# Reshaping a nanobody against Lipoprotein, one change at a time

Our target is Lipoprotein, with this sequence: MFKTSRGRSLALKAFLATALIGISGCASDIMKNYIGQPVESVVLDYGPPTTVVELGPGERAYQWRKISTNVVSGSSSGEVRHTKHGTEYEETETPGYVERQECFYTFYARSSGGRWFITNFRKPKLECE

Our starting nanobody, numbered sequentially along the chain, is: QVQLVESGGGLVQAGGSLRLSCAASGSISNVLYEGWYRQAPGKQRELVATISSGGRTSYADSVKGRFTISRDNAKNTVYLQMNSLKPEDTAVYYCRHLEIEDDPLREYWGQGTQVTVSS

Structure prediction before any mutation:
């Protein structure tokens, strides 16, 4: 007598899909959702800030640095040439490379009641959205 | 790269006035905030006054009404006018620039100028 756990597996997949949906969207749209929240909310989601600087009395900037890597594919082309030694194949290659994109995500915060609350953010570069 | 040079410190009697200057040179870009900090002997460095790129000023409570921060963009110079000086204002005063260069926040500090207020 075999019972399938098909229903439990489907529930787990739905739960995982729901969690993944929470990650999508532009960085600016995600950052906007933190306005009014304590800085700890960002730390819980993304870890500790890379840099914290004081802007003025009761004002801070919190910055996260993220490095993304891209693999840019190489290309090649070739041509057949006729020389005095016979027919030769000549290939021109453009090698692939790894591209690193350094992205910075900056929140501004003001102190209230001994805690720091996000008041605004700096819009990241387009390639970091 | 920014280089900051403070000047205008010295010895003054209580109730007197001094004007500090912070001249900035080098590649000045995307300035967010400029400010003055001070450090008294045996104490931690503390914020005195700031001015944002838009001209908004902020002051520590201990200096409100006595100190004024201002900026001359033509000279790339920030000033701290200090009036009604007290012995507790005695400290090394530091200028700070906060800039964004290719999105990282960068702090630049001067070497400091001594202010001594005698009773």
């Amino acid at each position: 007598m075999f019972k399938t756990s098909r229903g439990r597996s489907l529930a787990l997949k739905a739960f995982l899909a729901t969690a993944l949906i929470g990650i999508s969207g532009c960085a600016s749209d995600i950052m906007k959702n933190y306005i009014g929240q304590p800085v700890e909310s960002v730390v819980l989601d993304y870890g500790p800030p890379t840099t914290v600087v004081e802007l003025g009395p009761g004002e801070r900037a919190y910055q996260w640095r993220k490095i993304s890597t891209n693999v840019v594919s190489g290309s090649s082309s070739g041509e057949v040439r006729h020389t005095k030694h016979g027919t030769e194949y000549e290939e021109t290659e453009t090698p692939g490379y790894v591209e690193r994109q350094e992205c910075f995500y900056t929140f501004y915060a003001r102190s209230s009641g001994g805690r720091w609350f996000i008041t605004n953010f700096r819009k990241p570069k387009l390639e970091c959205e | 790269q920014v280089q900051l040079v403070e000047s205008g410190g010295g010895l003054v009697q209580a109730g007197g006035s001094l004007r500090l200057s912070c001249a900035a040179s080098g590649s000045i870009s995307n300035v967010l905030y400029e400010g003055w900090y001070r450090q008294a002997p045996g104490k931690q460095r503390e914020l005195v006054a700031t001015i944002s790129s838009g001209g908004r000023t902020s002051y520590a409570d201990s200096v409100k009404g006595r100190f004024t921060i201002s900026r001359d963009n033509a000279k790339n110079t920030v000033y701290l006018q200090m009036n009604s000086l007290k012995p507790e204002d005695t400290a090394v005063y530091y200028c700070r620039h906060l800039e964004i260069e290719d999105d990282p926040l960068r702090e630049y500090w001067g070497q400091g100028t001594q202010v001594t207020v005698s009773s």

Nothing here is measured in an experiment: the structures and the effects on binding are all computed predictions.

## 1. Y33F

We begin in CDR1 with Y33F, and the mutant ranks worse than its parent, the best design so far. The binder's Y33 rests against the target's L55 and hydrogen-bonds to its E59. Phenylalanine keeps the contact with L55, but it has no hydroxyl to offer E59. That polar link seems to matter, and we keep the starting design.

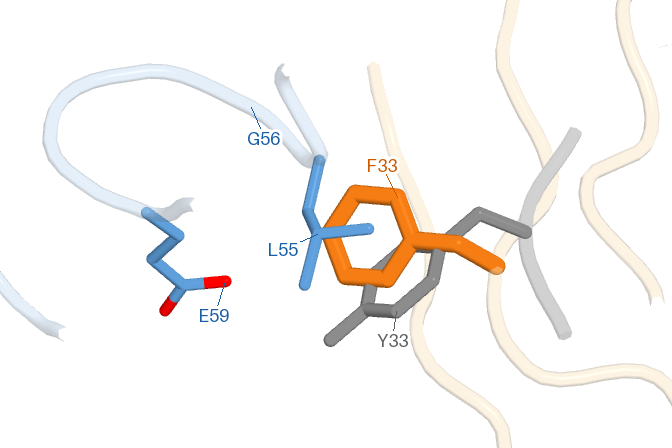
Y33F beside the target's L55, G56 and E59, with the old side chain in gray, the new one in orange and target residues in blue. In every panel, a dashed line is a polar contact in that particular model; the text goes by what most predictions agree on, which may be fewer bonds.

## 2. D103M

Over in CDR3, D103M comes out behind in the prediction. The parent's aspartate forms a salt bridge with the target's R122 and lies against its F104 and K125. Methionine gives all of that up, keeping only the backbone hydrogen bond to target Q63, and the binder's E107 also slips away from target V53. A neutral side chain is probably a poor substitute for an acid beside this basic patch, so D103 stays.

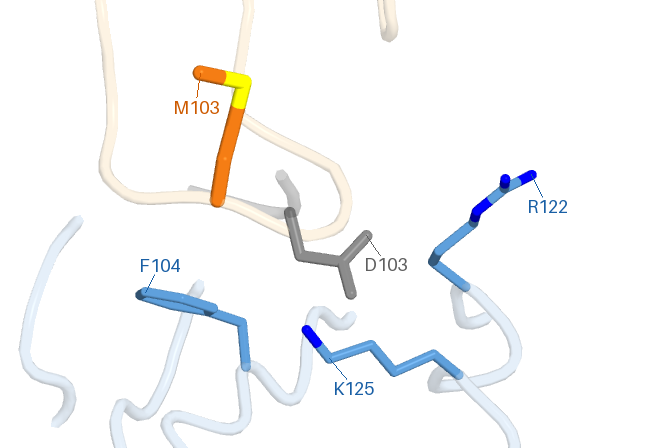
D103M with the target's F104, R122 and K125.

## 3. Y33R

Now we return to position 33 with Y33R, which ranks far better. Like tyrosine, arginine leans on the target's L55, but it turns the hydrogen bond with target E59 into a salt bridge and adds a hydrogen bond to the L55 backbone. Next door, the binder's L32 also comes into contact with L55.

Why might arginine suit this spot? Its long stem can lie along a leucine while its charged tip meets a glutamate, so it plausibly serves both neighbors at once. This mutant becomes the parent.

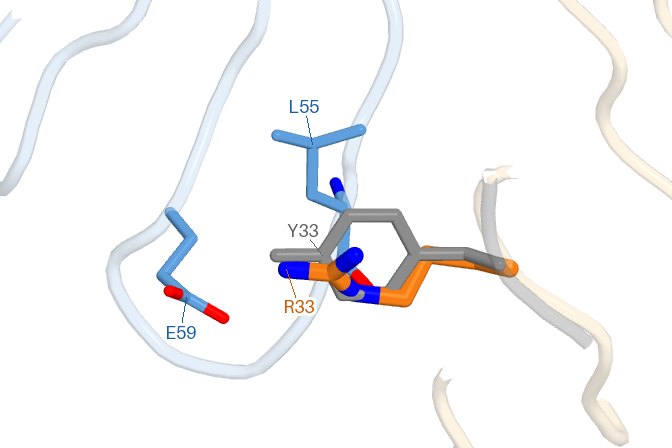
Y33R with the target's L55 and E59.

## 4. Y59L

With Y59L, in CDR2, the ranking hardly moves. Tyrosine only grazes the target's P57, and so does leucine. Farther off, the binder's I100 picks up a contact with target T106, and its D103 with target K125, but without a net benefit. We leave the change behind.

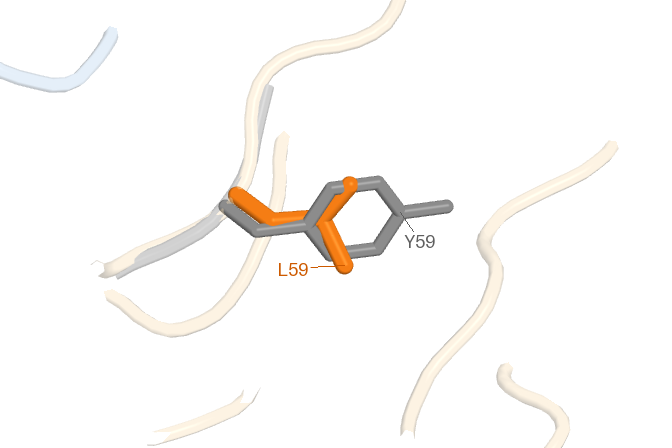
Y59L, with no target residue near enough to be drawn.

## 5. E107H

Next is E107H in CDR3, and it comes out far behind the parent. Glutamate sits against the target's V53, and histidine does too, so the contacts don't explain the drop. Losing a negative charge or disturbing the loop could play a part, but that is conjecture. We keep E107.

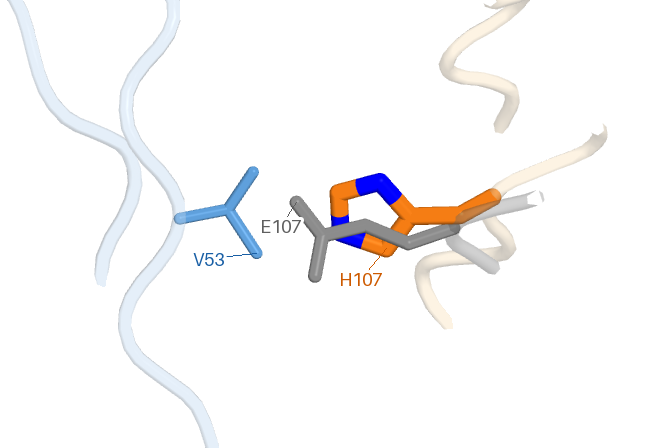
E107H next to the target's V53.

## 6. S58L

The CDR2 change S58L ranks worse. Both serine and leucine touch P57, in a loop of the target, so the larger, greasier side chain finds no new partner. The contacts give no clear cause for the loss, though a small polar residue may simply sit more comfortably here. The serine remains.

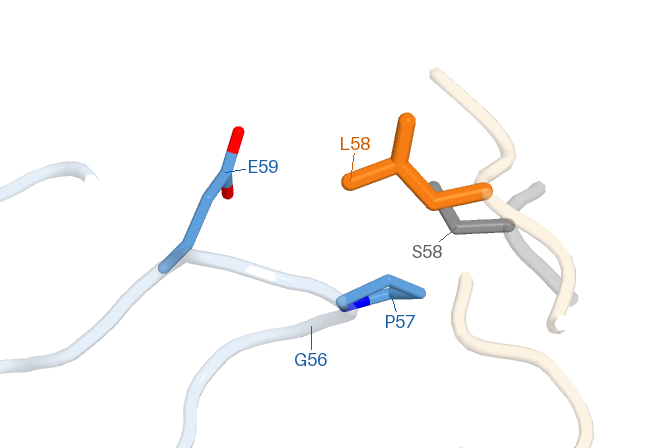
S58L with the target's G56, P57 and E59.

## 7. L105G

L105G removes a CDR3 side chain altogether, and the mutant ranks far worse. In the parent, L105 nestles against the target's V53 and Q63, and its backbone hydrogen-bonds to Q63. With glycine, the prediction cannot place the nanobody reliably, so we have no new contacts to read. A reasonable inference is that leucine both fills space and steadies the loop, whereas glycine leaves a gap and a floppier backbone. The parent stands.

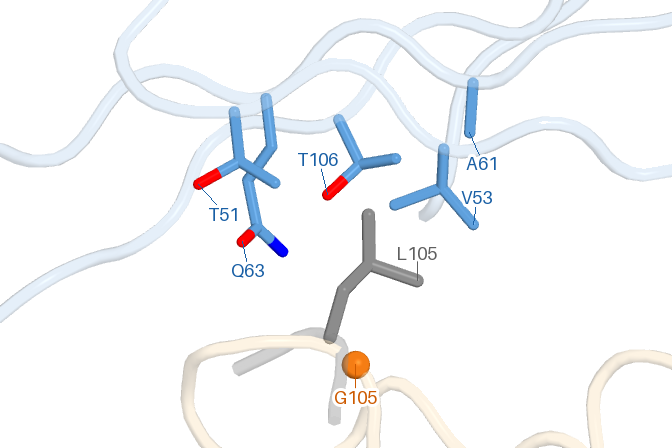
L105G among the target's T51, V53, A61, Q63 and T106.

## 8. Y59D

Putting an acid into CDR2 with Y59D leaves the mutant about level with the parent. Aspartate, like tyrosine, only brushes the target's P57. The binder's T50 does gain contacts with target L55 and G56, including a hydrogen bond to the L55 backbone. Notice that extra contacts in a model need not lift its rank. We don't carry this change forward.

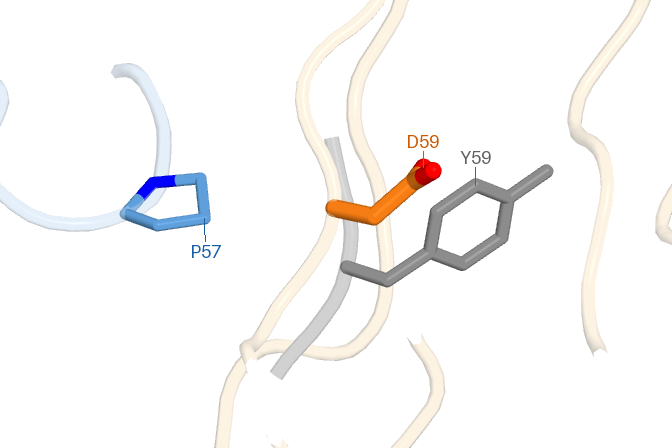
Y59D near the target's P57.

## 9. L105F

What about an aromatic ring at position 105? L105F comes out behind in the prediction. Phenylalanine still meets the target's V53 and Q63 and now reaches its A61 and T106, but leucine's backbone hydrogen bond to Q63 is gone. The binder's L98 and E107 also lose touch with V53. The ring appears to win its extra surface by nudging the loop out of place, and we keep the leucine.

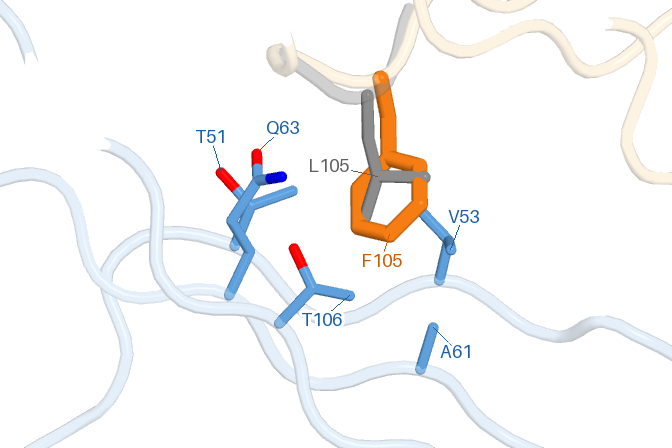
L105F with the target's T51, V53, A61, Q63 and T106.

## 10. L105W

L105W brings a larger ring, and it ranks far worse than the parent. Tryptophan spreads across the target's T51, V53, A61, Q63 and T106. Yet the backbone hydrogen bond to Q63 disappears at this position and at the binder's D103 as well. The binder's L32 also leaves target L55, and its E107 leaves target V53.

Taken with glycine and phenylalanine, this suggests a site that needs filling, but only so far as the backbone can still reach Q63. Leucine stays.

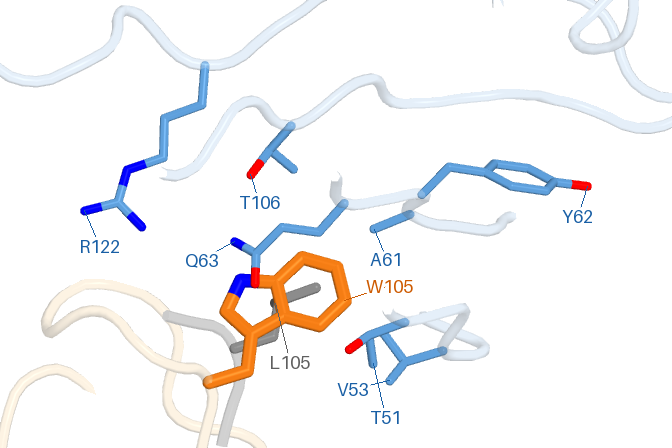
L105W surrounded by target residues including T51, V53, A61, Q63 and T106.

## 11. I100F

Elsewhere in CDR3, I100F comes out ahead. Isoleucine lies against the target's R122, and phenylalanine holds that contact while extending to target T106. The backbone of the binder's D102 also gains a hydrogen bond to R122, although the binder's L105 and E107 lose contact with target V53.

A flat ring is a good general partner for arginine, and here there seems to be room for one without breaking the hydrogen bonds to target Q63. Our new parent carries Y33R and I100F.

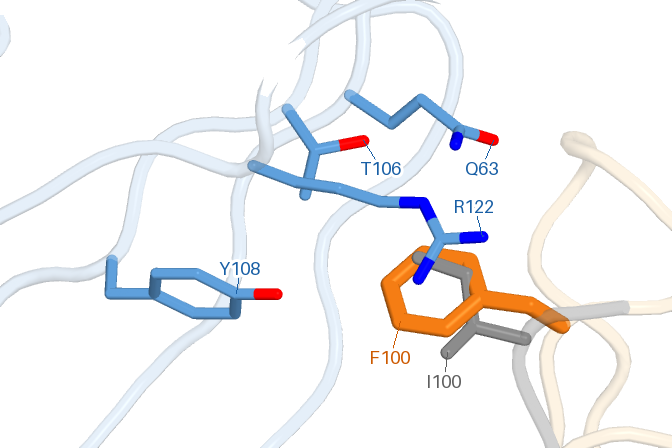
I100F with the target's Q63, T106, Y108 and R122.

## 12. Y59F

On this parent, Y59F ranks about the same. With or without its hydroxyl, the ring makes only glancing contact with the target's P57. The same substitution set us back at binder position 33, presumably because that hydroxyl had a partner on the target. The parent is unchanged.

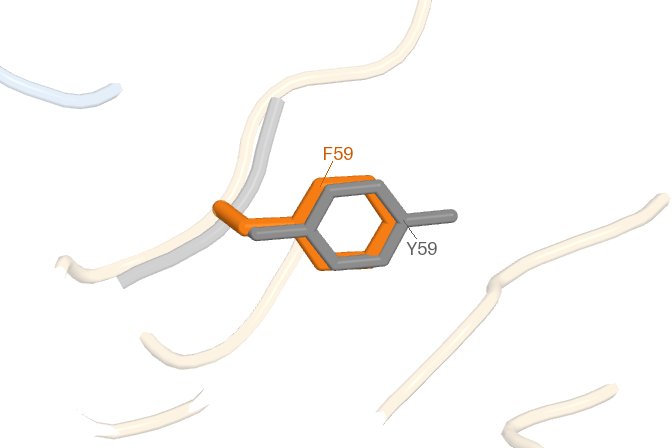
Y59F, with no target residue within drawing distance.

## 13. Y59D

Y59D comes up again, now alongside F100, and the prediction is essentially a tie. Old and new side chains alike just skim the target's P57. Aliphatic, aromatic and acidic replacements have each made little difference, as we might expect at the rim of an interface. We stay with tyrosine.

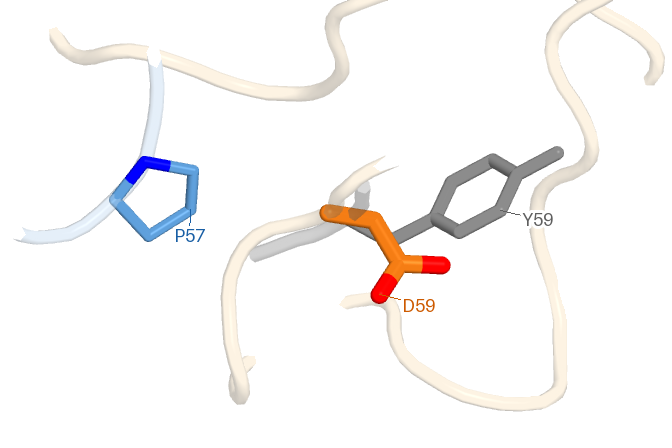
Y59D alongside the target's P57.

## 14. N30W

In CDR1, N30W ranks worse. Asparagine scarcely reaches the target's R122, and tryptophan, for all its size, engages it no further. The contacts leave the loss unexplained; perhaps a large hydrophobic ring is a liability when it has nothing to settle against. We keep N30.

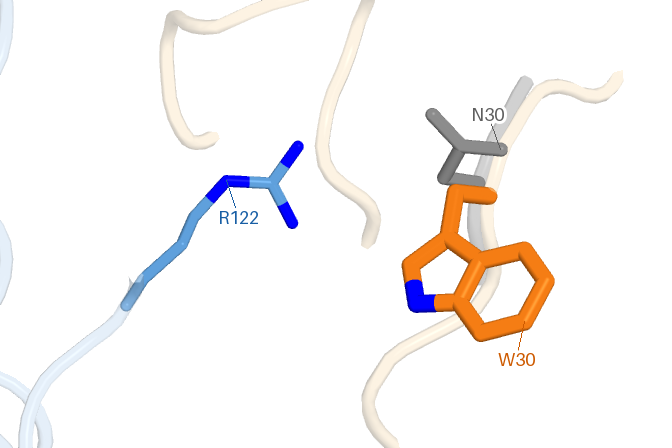
N30W near the target's R122.

## 15. P104E

Back in CDR3, P104E ranks better. Glutamate keeps proline's contact with the target's F104, though it brings its negative charge close to the target's E102. Around it, the contacts shift. The binder's D102 trades its backbone hydrogen bond to target R122 for a salt bridge with target K125, and the binder's D103 gains a hydrogen bond to the K125 backbone. The binder's L105 regains target V53 and no longer presses against target Q63, while keeping its backbone hydrogen bond there.

One reading is that removing the rigid proline lets the loop settle toward K125, which outweighs any repulsion. P104E joins the parent.

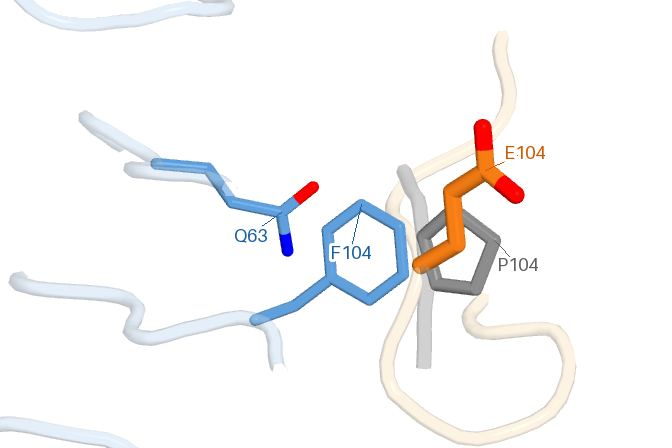
P104E with the target's Q63 and F104.

## 16. L98I

The CDR3 change L98I comes out neither clearly ahead nor behind. Either isomer rests on the target's V53. Elsewhere, the binder's F100 gains target Y108, and its L105 shifts its packing from target V53 to Q63. Meanwhile the binder's Y37 loses a hydrogen bond to target E54, and its S58 parts from target P57. These gains and losses may roughly cancel, and we keep L98.

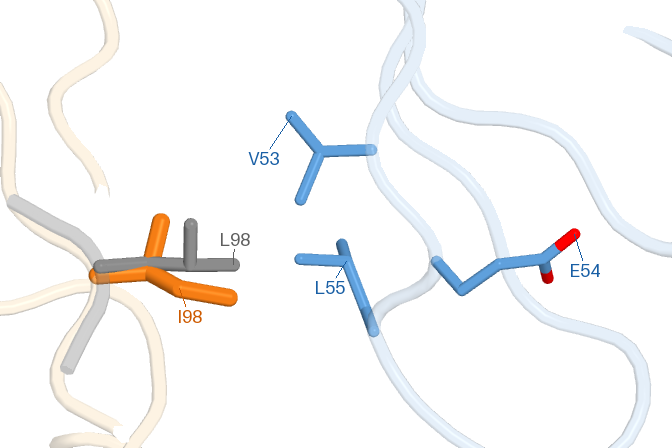
L98I with the target's V53, E54 and L55.

## What this target wants from a binder

The best design overall carries Y33R, I100F and P104E. It ranks far better than the start, and its interface is predicted with confidence.

Here is its sequence: QVQLVESGGGLVQAGGSLRLSCAASGSISNVLREGWYRQAPGKQRELVATISSGGRTSYADSVKGRFTISRDNAKNTVYLQMNSLKPEDTAVYYCRHLEFEDDELREYWGQGTQVTVSS

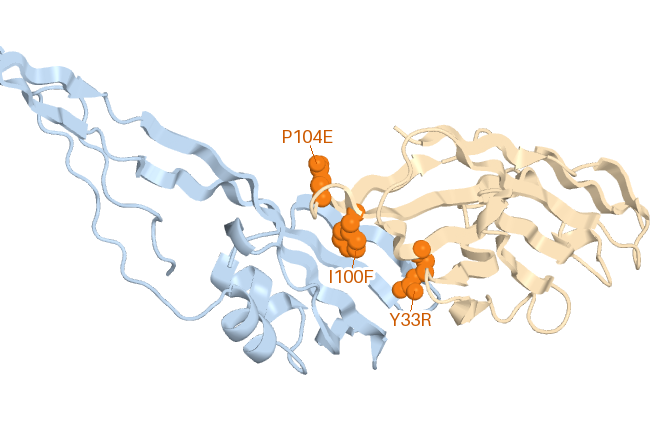
The whole final complex, with the target in pale blue, the binder in pale orange and the side chains changed by Y33R, I100F and P104E as orange spheres.

Around the target's E54 to E59, the predictions favor arginine at binder position 33, where it can lie on L55 and pair with E59. The binder's R56 shares that glutamate, its Y37 and R96 hydrogen-bond to target E54, and its L32, L47 and S58 supply the surrounding packing.

At the target's R122 and K125, they favor an aromatic ring at binder position 100 and an acid at 103, supported by the binder's D102. Glutamate is preferred to proline at binder position 104, possibly for the freedom it gives the loop more than for its charge. Near the target's V53 and Q63, they favor a medium-sized hydrophobic residue, leucine, at binder position 105, with the backbone hydrogen bonds to Q63 intact.

On the binder, the predictions argue against removing the polar group at 33 or the charge at 103, against glycine or large rings at 105, and against histidine at 107, leucine at 58 and tryptophan at 30. Position 59 is indifferent to the changes tried. Added bulk is favored only where it finds a partner and leaves the existing hydrogen bonds in place.